Shaping a minibinder for a DUF2750 domain

A proline near the start of a helix marks this site on a DUF2750 domain-containing protein from Chromatiaceae. The site takes in that helix, another rich in acidic side chains, and a neighbouring strand. The binder is a helical minibinder of 90 residues.

Target sequence: MSAPLSASELSGVFSQPAPDRYTFFLTEATLQDKVWTLKGAGGFVTFSDEEGRDCFPFWPAPEFAEALANDDWSDCEAEPLALAVFMERWLTGMTRDGRLVAVFPAPDGSCIVMDPQTLLQDLEEERNQPD

Starting binder: SKKRLIFLLYQKIKNRARLFMPKHPEKFEEFVAEMKEILPKALDGKYEEVRRELMELVEKYGGVNPEGYEDFKKDMEELIAKKIEKIKNN

The two are predicted to dock like this:
């Protein structure tokens, strides 16, 4: 259980390079046993990559997702997914459907975008680590 | 613990290598495999050997993305030096 993040704490994490935010995401998702996305009236948020493929964004805490709920996403709210549901149902379904995951997008638009199977394997590695 | 710190370094190196060679998954997998042979030596106190071999590994794959190599090398050198010191002092 943690207190809500301050604006300076959010900015500090968002300013990290995408590979470090990716490591942060893996650690927090495993520790908190959940991930967060954004959901509006039309469903879960996506955006297209340069090749037209659907990218689904995910964040390690609701405050990060909420920081991205602006402009086109201003009517969206942070939605939790249990880590097991995310790994077993979402990542496997997106792999089947040829969709991509965008891990921990920052306000500057940067993030790691990858195949869901790669994220699944990395989450499995994180869960299996020694203390 | 030293094991946890070594795993975190592994993750940070892996993620940077993934970004450095996004169109060469076979080279990326080779890089990761070699890194997995190097990093455990830090548990044996072979810190200078690990630092040197990781930078040799970075250099070995530099030709995969020549335009990005200078930034990749600088970033990796700073990361590895900082984290090896942290592991050594834990």
């Amino acid at each position: 259980m943690s207190a809500p993040l301050s604006a300076s704490e959010l900015s500090g994490v968002f300013s990290q390079p995408a590979p470090d935010r990716y490591t942060f995401f893996l650690t927090e998702a495993t520790l908190q046993d959940k991930v967060w996305t954004l959901k509006g009236a039309g469903g879960f948020v996506t955006f297209s990559d340069e090749e037209g493929r659907d990218c689904f964004p995910f964040w390690p805490a609701p405050e990060f997702a909420e920081a991205l709920a602006n402009d086109d996403w201003s009517d969206c709210e942070a939605e939790p997914l249990a880590l097991a549901v995310f790994m077993e149902r979402w990542l496997t379904g997106m792999t089947r459907d040829g969709r991509l995951v965008a891990v921990f997008p920052a306000p500057d638009g940067s993030c790691i975008v990858m195949d869901p199977q790669t994220l699944l394997q990395d989450l499995e590695e994180e869960r299996n680590q020694p203390d | 613990s030293k094991k946890r710190l070594i795993f975190l370094l592994y993750q940070k190196i892996k993620n940077r290598a993934r970004l450095f060679m996004p169109k060469h998954p076979e080279k990326f997998e080779e890089f990761v495999a070699e890194m997995k042979e190097i990093l455990p030596k830090a548990l044996d106190g072979k810190y200078e050997e690990v630092r040197r071999e990781l930078m040799e590994l970075v250099e070995k794959y530099g030709g995969v993305n020549p335009e990005g190599y200078e930034d990749f090398k600088k970033d990796m050198e700073e990361l590895i030096a900082k984290k090896i010191e942290k592991i050594k002092n834990n």

All structures and effects on binding here are computed, reflecting a model's judgement of the interface rather than any measurement. Each mutant is made from, and compared with, the parent sequence, meaning the best design so far. Replacements are always in the binder, which initially faces the target with its first helix.

What happens with R to K at position 4, K to E at position 14 and K to R at position 36?

Result: The mutant is a poorer predicted binder, with no reliable placement on the target. In the parent sequence, R4 forms a salt bridge with the target's E126, K14 pairs with its D122 and E125, and K36 grazes E125 from the second helix. Putting an acid at position 14 plausibly turns attraction into repulsion, though that replacement is not tested alone.

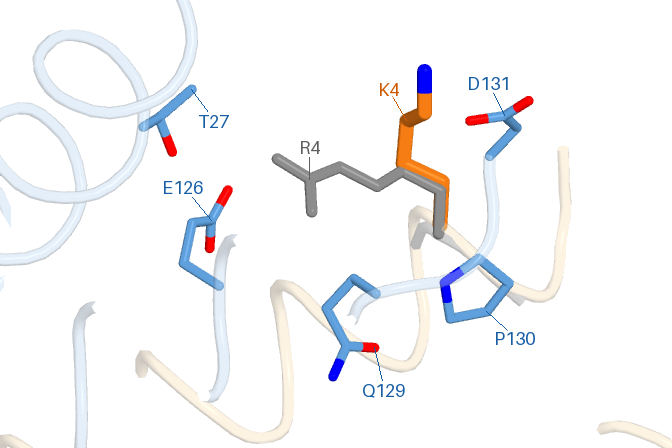
R to K at position 4, overlaid on the parent's pose near target E126 and Q129, with the old side chain gray, the new one orange and target residues blue. Here and below, any dashes link polar atoms that lie close in one sampled model; the text follows the consensus of the predictions, so the two can differ.

How does the binder fare with L to E at position 8, R to S at position 18 and L to F at position 19?

Result: The combination is predicted to be damaging, and the binding arrangement becomes uncertain. The parent's L8 brushes target T23, R18 pairs with target D122, and L19 rests against target P19 and I112. Serine cannot keep the salt bridge, and phenylalanine may be too bulky beside the proline.

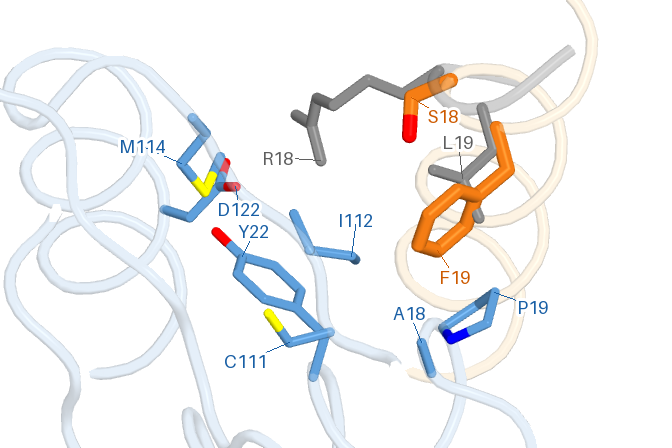
L to F at position 19 and R to S at position 18, with target P19, I112 and D122.

What about Q to L at position 11, L to E at position 19 and H to N at position 24?

Result: This is a poorer predicted binder, which the model cannot dock with confidence. The original Q11 only skims the target's T23, L26 and E126, and H24 sits in a loop without lasting contact. Glutamate at position 19 would bring a charge against the target's nonpolar P19 and I112, a possible cause of the decline.

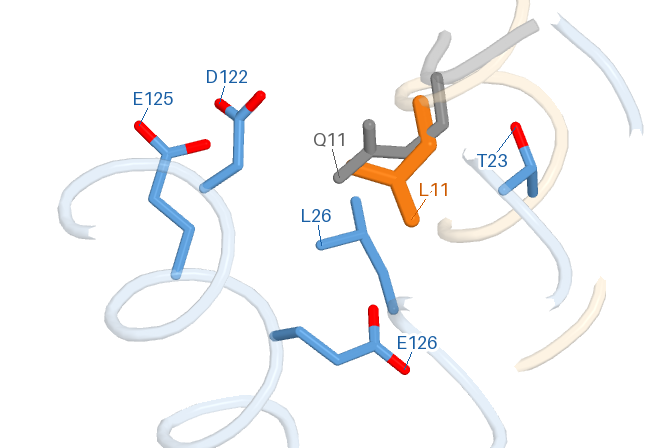
Q to L at position 11, with target T23, L26 and E126.

What comes of S to N at position 1, K to R at position 12 and N to F at position 15?

Result: Together they are predicted to be damaging, leaving no trustworthy pose. The parent's S1 hardly reaches target D131, and K12 pairs with target D20. Its N15 lies against the target's P19 and Y22, hydrogen bonding to the P19 backbone and to T23. A phenyl ring cannot make those bonds and may crowd the space.

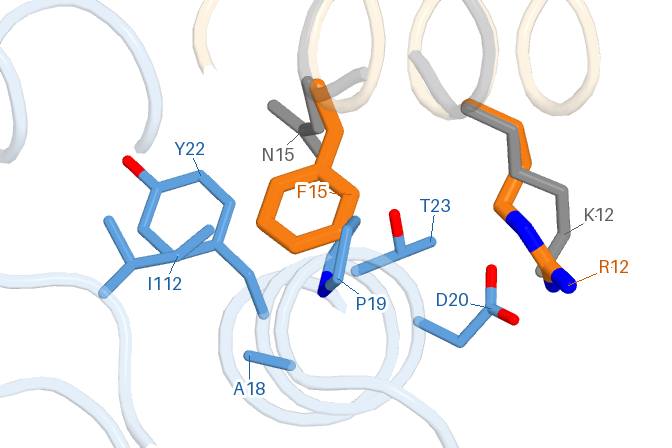
N to F at position 15 and K to R at position 12, overlaid on the parent's pose beside target P19, D20, Y22 and T23.

What does R to Q at position 16 do by itself?

Result: The replacement is predicted to be damaging, and the binder's position is no longer well defined. R16 lies along the target's P19 and forms a salt bridge with its D20. Glutamine is shorter and neutral, so arginine's reach, charge or both appear to matter here.

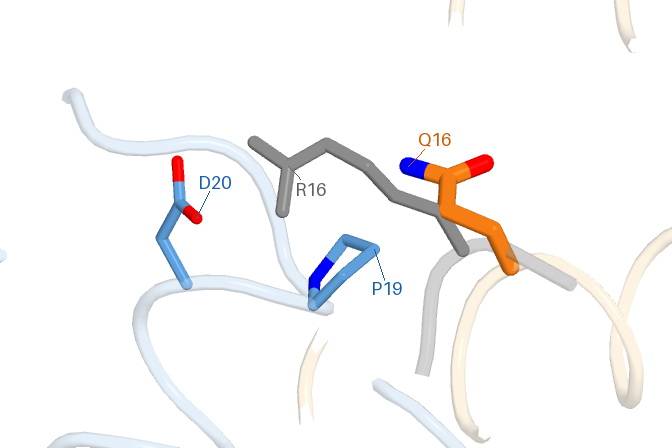
R to Q at position 16, with target P19 and D20.

How do R to W at position 4, N to F at position 15 and R to I at position 16 work together?

Result: They give a poorer predicted binder with no dependable pose. The new hydrophobic side chains cannot reproduce the salt bridges from R4 to target E126 and from R16 to target D20, or the hydrogen bonds of N15. Any of these losses could contribute.

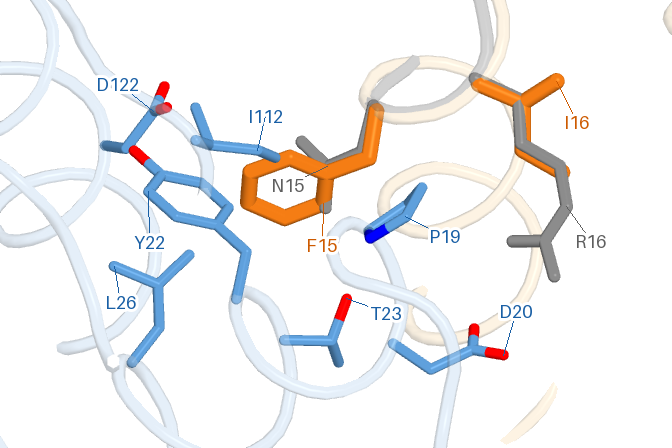
N to F at position 15 and R to I at position 16, overlaid on the parent's pose near target P19, D20 and Y22.

What is the effect of F to L at position 7, R to K at position 18 and L to F at position 19?

Result: The set is predicted to be damaging, and no convincing complex emerges. The parent's F7 leans on the target's E126 and Q129, while R18 pairs with its D122 and L19 meets its P19 and I112. Each replacement keeps its chemical class, which suggests that shape matters at one or more of these positions.

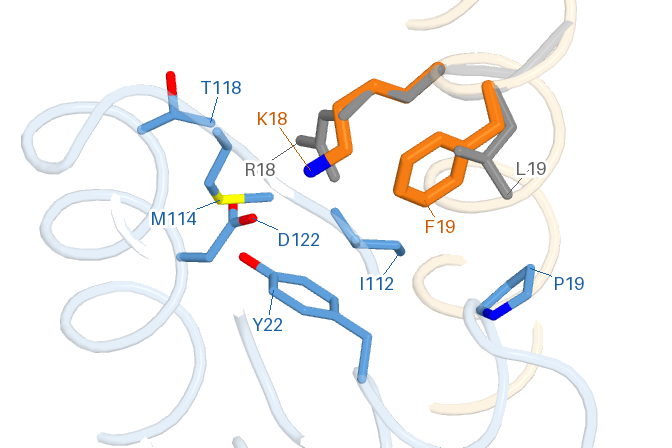
L to F at position 19 and R to K at position 18, overlaid on the parent's pose by target P19, I112 and D122.

And L to A at position 8, R to K at position 16 and L to I at position 19?

Result: The mutant is a poorer predicted binder whose placement is unclear. Alanine shortens a side chain that only just reaches target T23. Lysine keeps the charge facing target D20 but lacks arginine's broad, flat tip, and isoleucine presents a different shape to target P19 and I112. The contacts do not single out a cause.

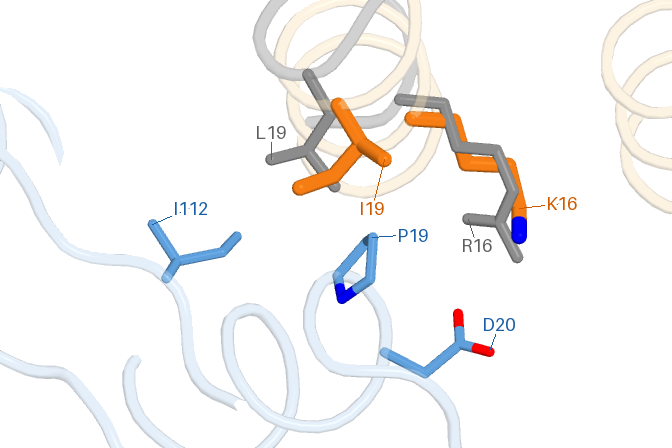
L to I at position 19 and R to K at position 16, with target P19, D20 and I112.

Where do L to Y at position 8, R to M at position 18 and L to A at position 19 lead?

Result: They are predicted to be damaging, with the docking left unresolved. Tyrosine adds bulk near target T23, methionine has no charge to offer target D122, and alanine is probably too short to span target P19 and I112.

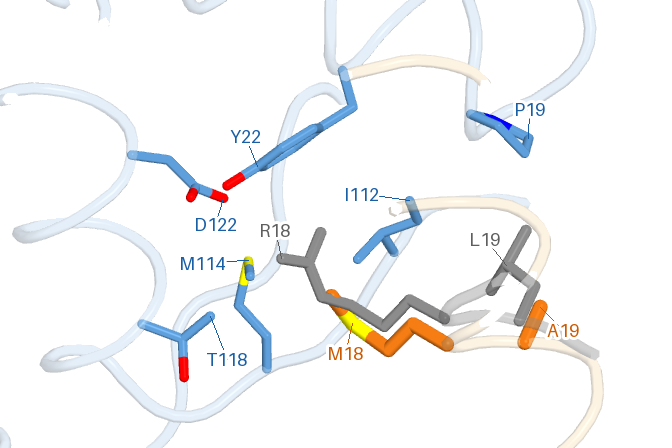
R to M at position 18 and L to A at position 19, with target P19, I112 and D122.

What follows from Y to G at position 10, K to R at position 12 and K to I at position 36?

Result: A poorer predicted binder follows, without a settled pose. The parent's Y10 both rests on and hydrogen bonds to target E125. Glycine removes that side chain and tends to loosen helices. Isoleucine also takes away a positive charge near E125, whereas arginine keeps the one facing target D20.

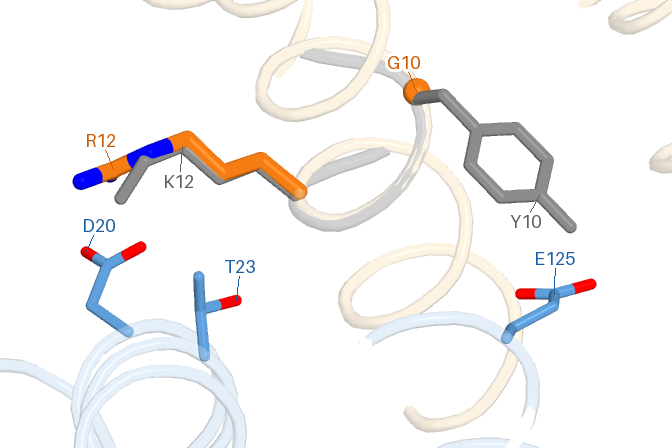
K to R at position 12 and Y to G at position 10, overlaid on the parent's pose with target D20, T23 and E125.

What happens with Q to L at position 11, P to A at position 22 and K to E at position 83?

Result: The mutant is a far better predicted binder and becomes the parent sequence, carrying all three replacements forward. Where Q11 only skimmed the surface, L11 sits against the target's T23 and L26, although the binder's K12 loses its salt bridge to target D20. Binder positions 22, in a loop, and 83, in the fourth helix, make no lasting contact before or after.

Leucine plausibly suits the nonpolar patch formed by the threonine's methyl group and the target's own leucine, but the other replacements may help through the fold. L11 also appeared in the earlier, poorer mutant containing E19, so it does not guarantee a gain.

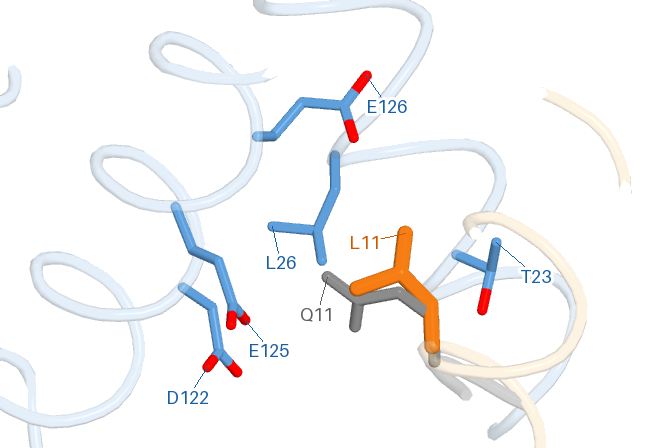
Q to L at position 11, beside target T23 and L26.

How does the binder respond to R to N at position 4, K to H at position 12 and R to K at position 16?

Result: These are predicted to be severely damaging, and confidence in the pose is lost. In the parent sequence, K12 now lies against target T23, while R4 and R16 pair with target E126 and D20. Asparagine and histidine give up length and most or all of the charge, which may weaken the hold on both target helices.

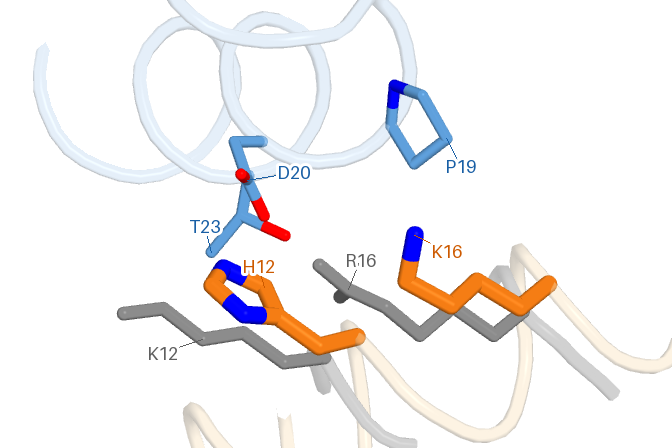
K to H at position 12 and R to K at position 16, with target P19, D20 and T23.

What does L to I at position 8 do alone?

Result: It is predicted to be advantageous, and I8 joins the parent sequence. L8 only brushed the target's T23 and T27, whereas I8 settles against T23. Isoleucine branches closer to the backbone, which probably brings nonpolar surface within better reach of that threonine.

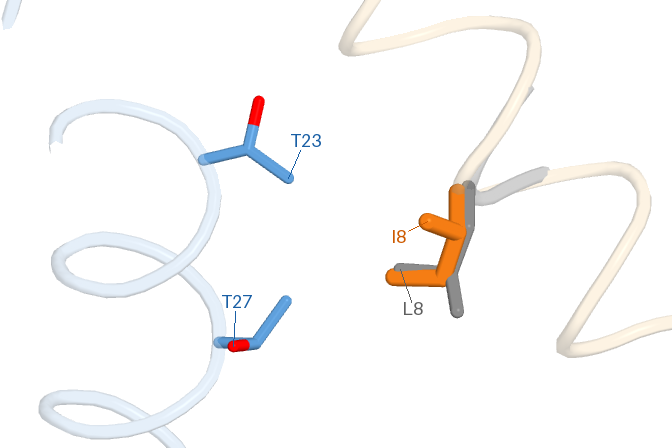
L to I at position 8, with target T23 and T27.

What about K to R at position 3, Y to R at position 10 and R to L at position 16?

Result: This mutant is a much poorer predicted binder and cannot be placed reliably. The parent's K3 makes only glancing contact with target D131. Arginine at position 10 might pair with target E125 but gives up the ring that lies against it, and leucine at position 16 cannot form the salt bridge to target D20.

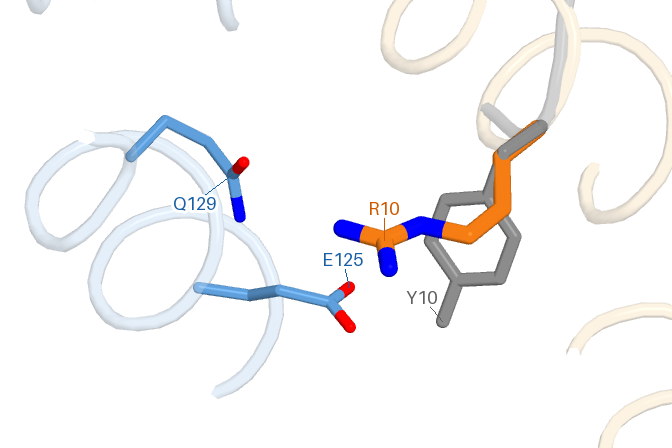
Y to R at position 10, overlaid on the parent's pose near target E125 and Q129.

What comes of R to Y at position 4, I to M at position 8 and R to W at position 18?

Result: The combination is predicted to be strongly damaging, and the binder adopts a different pose. Previously R4 paired with target E126, I8 met target T23, and R18 lay against target T118 while pairing with D122. Now Y4 touches the target's Q16, and M8 its V13, Q16 and F24. W18 rests on the target's S2, A3 and P4 and hydrogen bonds to the backbone of its M1 and S2. Losing the arginines may release the binder from the acidic helix, and the new contacts evidently do not compensate.

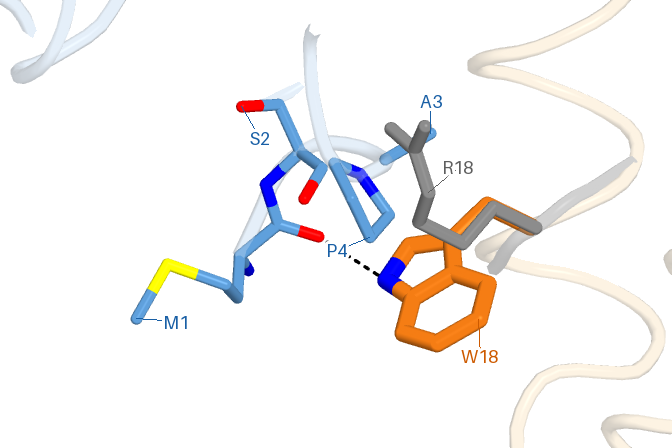
R to W at position 18, with the old binder overlaid on the new pose beside target M1, S2, A3 and P4.

How do F to N at position 7, Y to S at position 10 and K to E at position 12 affect the design?

Result: They yield a far poorer predicted binder with no credible docking. The parent's F7 and Y10 together cover the target's E125, E126 and Q129, and small polar side chains probably leave that surface bare. Glutamate at position 12 also replaces a lysine lying on target T23 and may be repelled by the nearby D20.

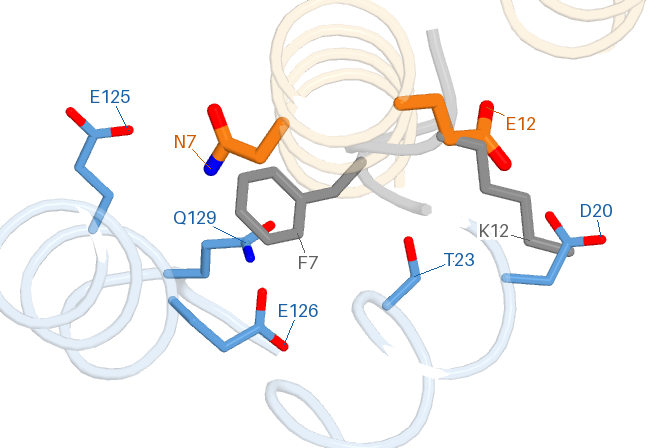
F to N at position 7 and K to E at position 12, with target D20, T23, E125, E126 and Q129.

What is the outcome of K to R at position 12, K to Q at position 14 and L to F at position 19?

Result: The set is predicted to be highly damaging, and the arrangement is again uncertain. Neutral glutamine cannot keep the salt bridges from K14 to target D122 and E125, a likely cost. The other replacements enlarge K12, which lies on target T23, and L19, which in this parent only grazes target P19 and I112.

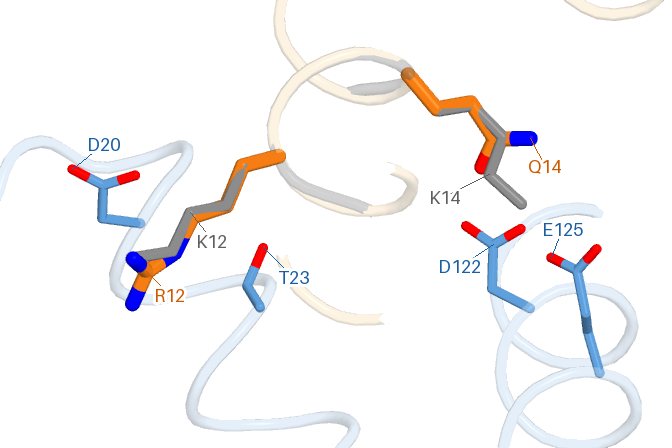
K to Q at position 14 and K to R at position 12, overlaid on the parent's pose with target T23, D122 and E125.

What happens with N to V at position 15, A to K at position 33 and Y to F at position 47?

Result: Predicted to be strongly advantageous, all three enter the parent sequence. By this stage N15 rests only on target Y22, without its original hydrogen bonds, while V15 fits against both P19 and Y22. A compact nonpolar side chain may suit these rings where the larger phenylalanine would crowd them. Binder positions 33 and 47, in the second and third helices, make no steady contact in either form, but an indirect contribution cannot be excluded.

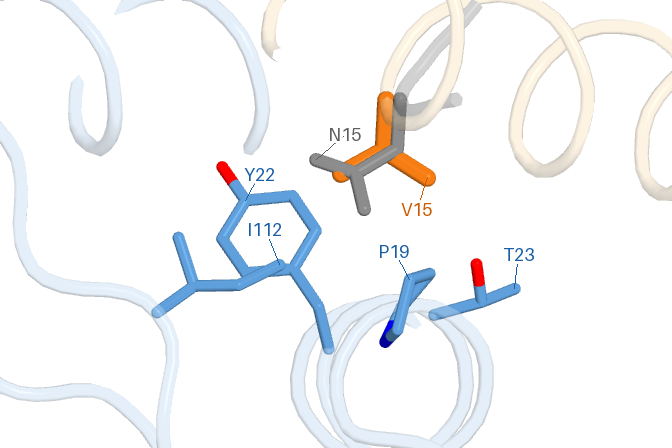
N to V at position 15, with target P19, Y22 and T23.

This mutant is the best design overall, a far better predicted binder than the start, with a confidently modelled interface. It carries I8, L11, V15, A22, K33, F47 and E83.

Final binder: SKKRLIFILYLKIKVRARLFMAKHPEKFEEFVKEMKEILPKALDGKFEEVRRELMELVEKYGGVNPEGYEDFKKDMEELIAKEIEKIKNN

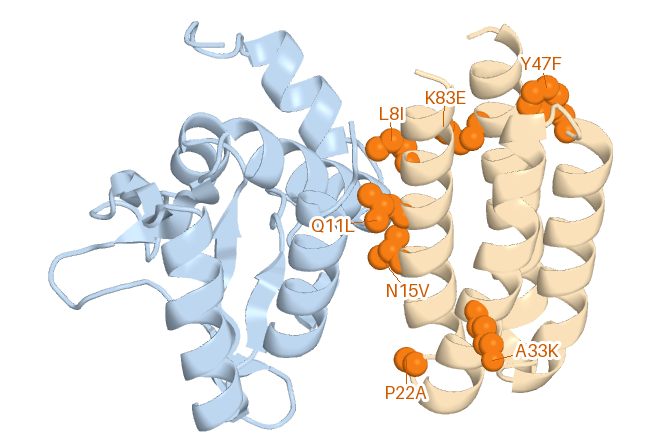
The whole final complex, with the target pale blue, the binder pale orange and side chains that differ from the start as orange spheres.

What does this target want from a binder?

The predictions favor a helix with a nonpolar centre flanked by positive charges. In the centre, the binder's L11 meets target T23 and L26, the compact V15 meets target P19 and Y22, and L19 meets target I112. Isoleucine is favored over leucine at position 8, though its contact with target T23 does not stand out in the final model.

Around these, the predictions favor long basic side chains: R4 for target E126, K14 for D122 and E125, R16 for P19 and D20, and R18 for T118 and D122. The binder's K12 lies against target T23, and its K36 reaches target E125 from the second helix. Aromatic rings at binder positions 7 and 10 cover the target's E125, E126 and Q129, with Y10 adding a hydrogen bond to E125.

The predictions argue against neutralizing or reversing those charges, stripping away the aromatic rings, placing phenylalanine at position 15 or 19, or putting an acid at position 19. Most of these warnings come from combined replacements; only the preferences for R over Q at position 16 and I over L at position 8 rest on single ones.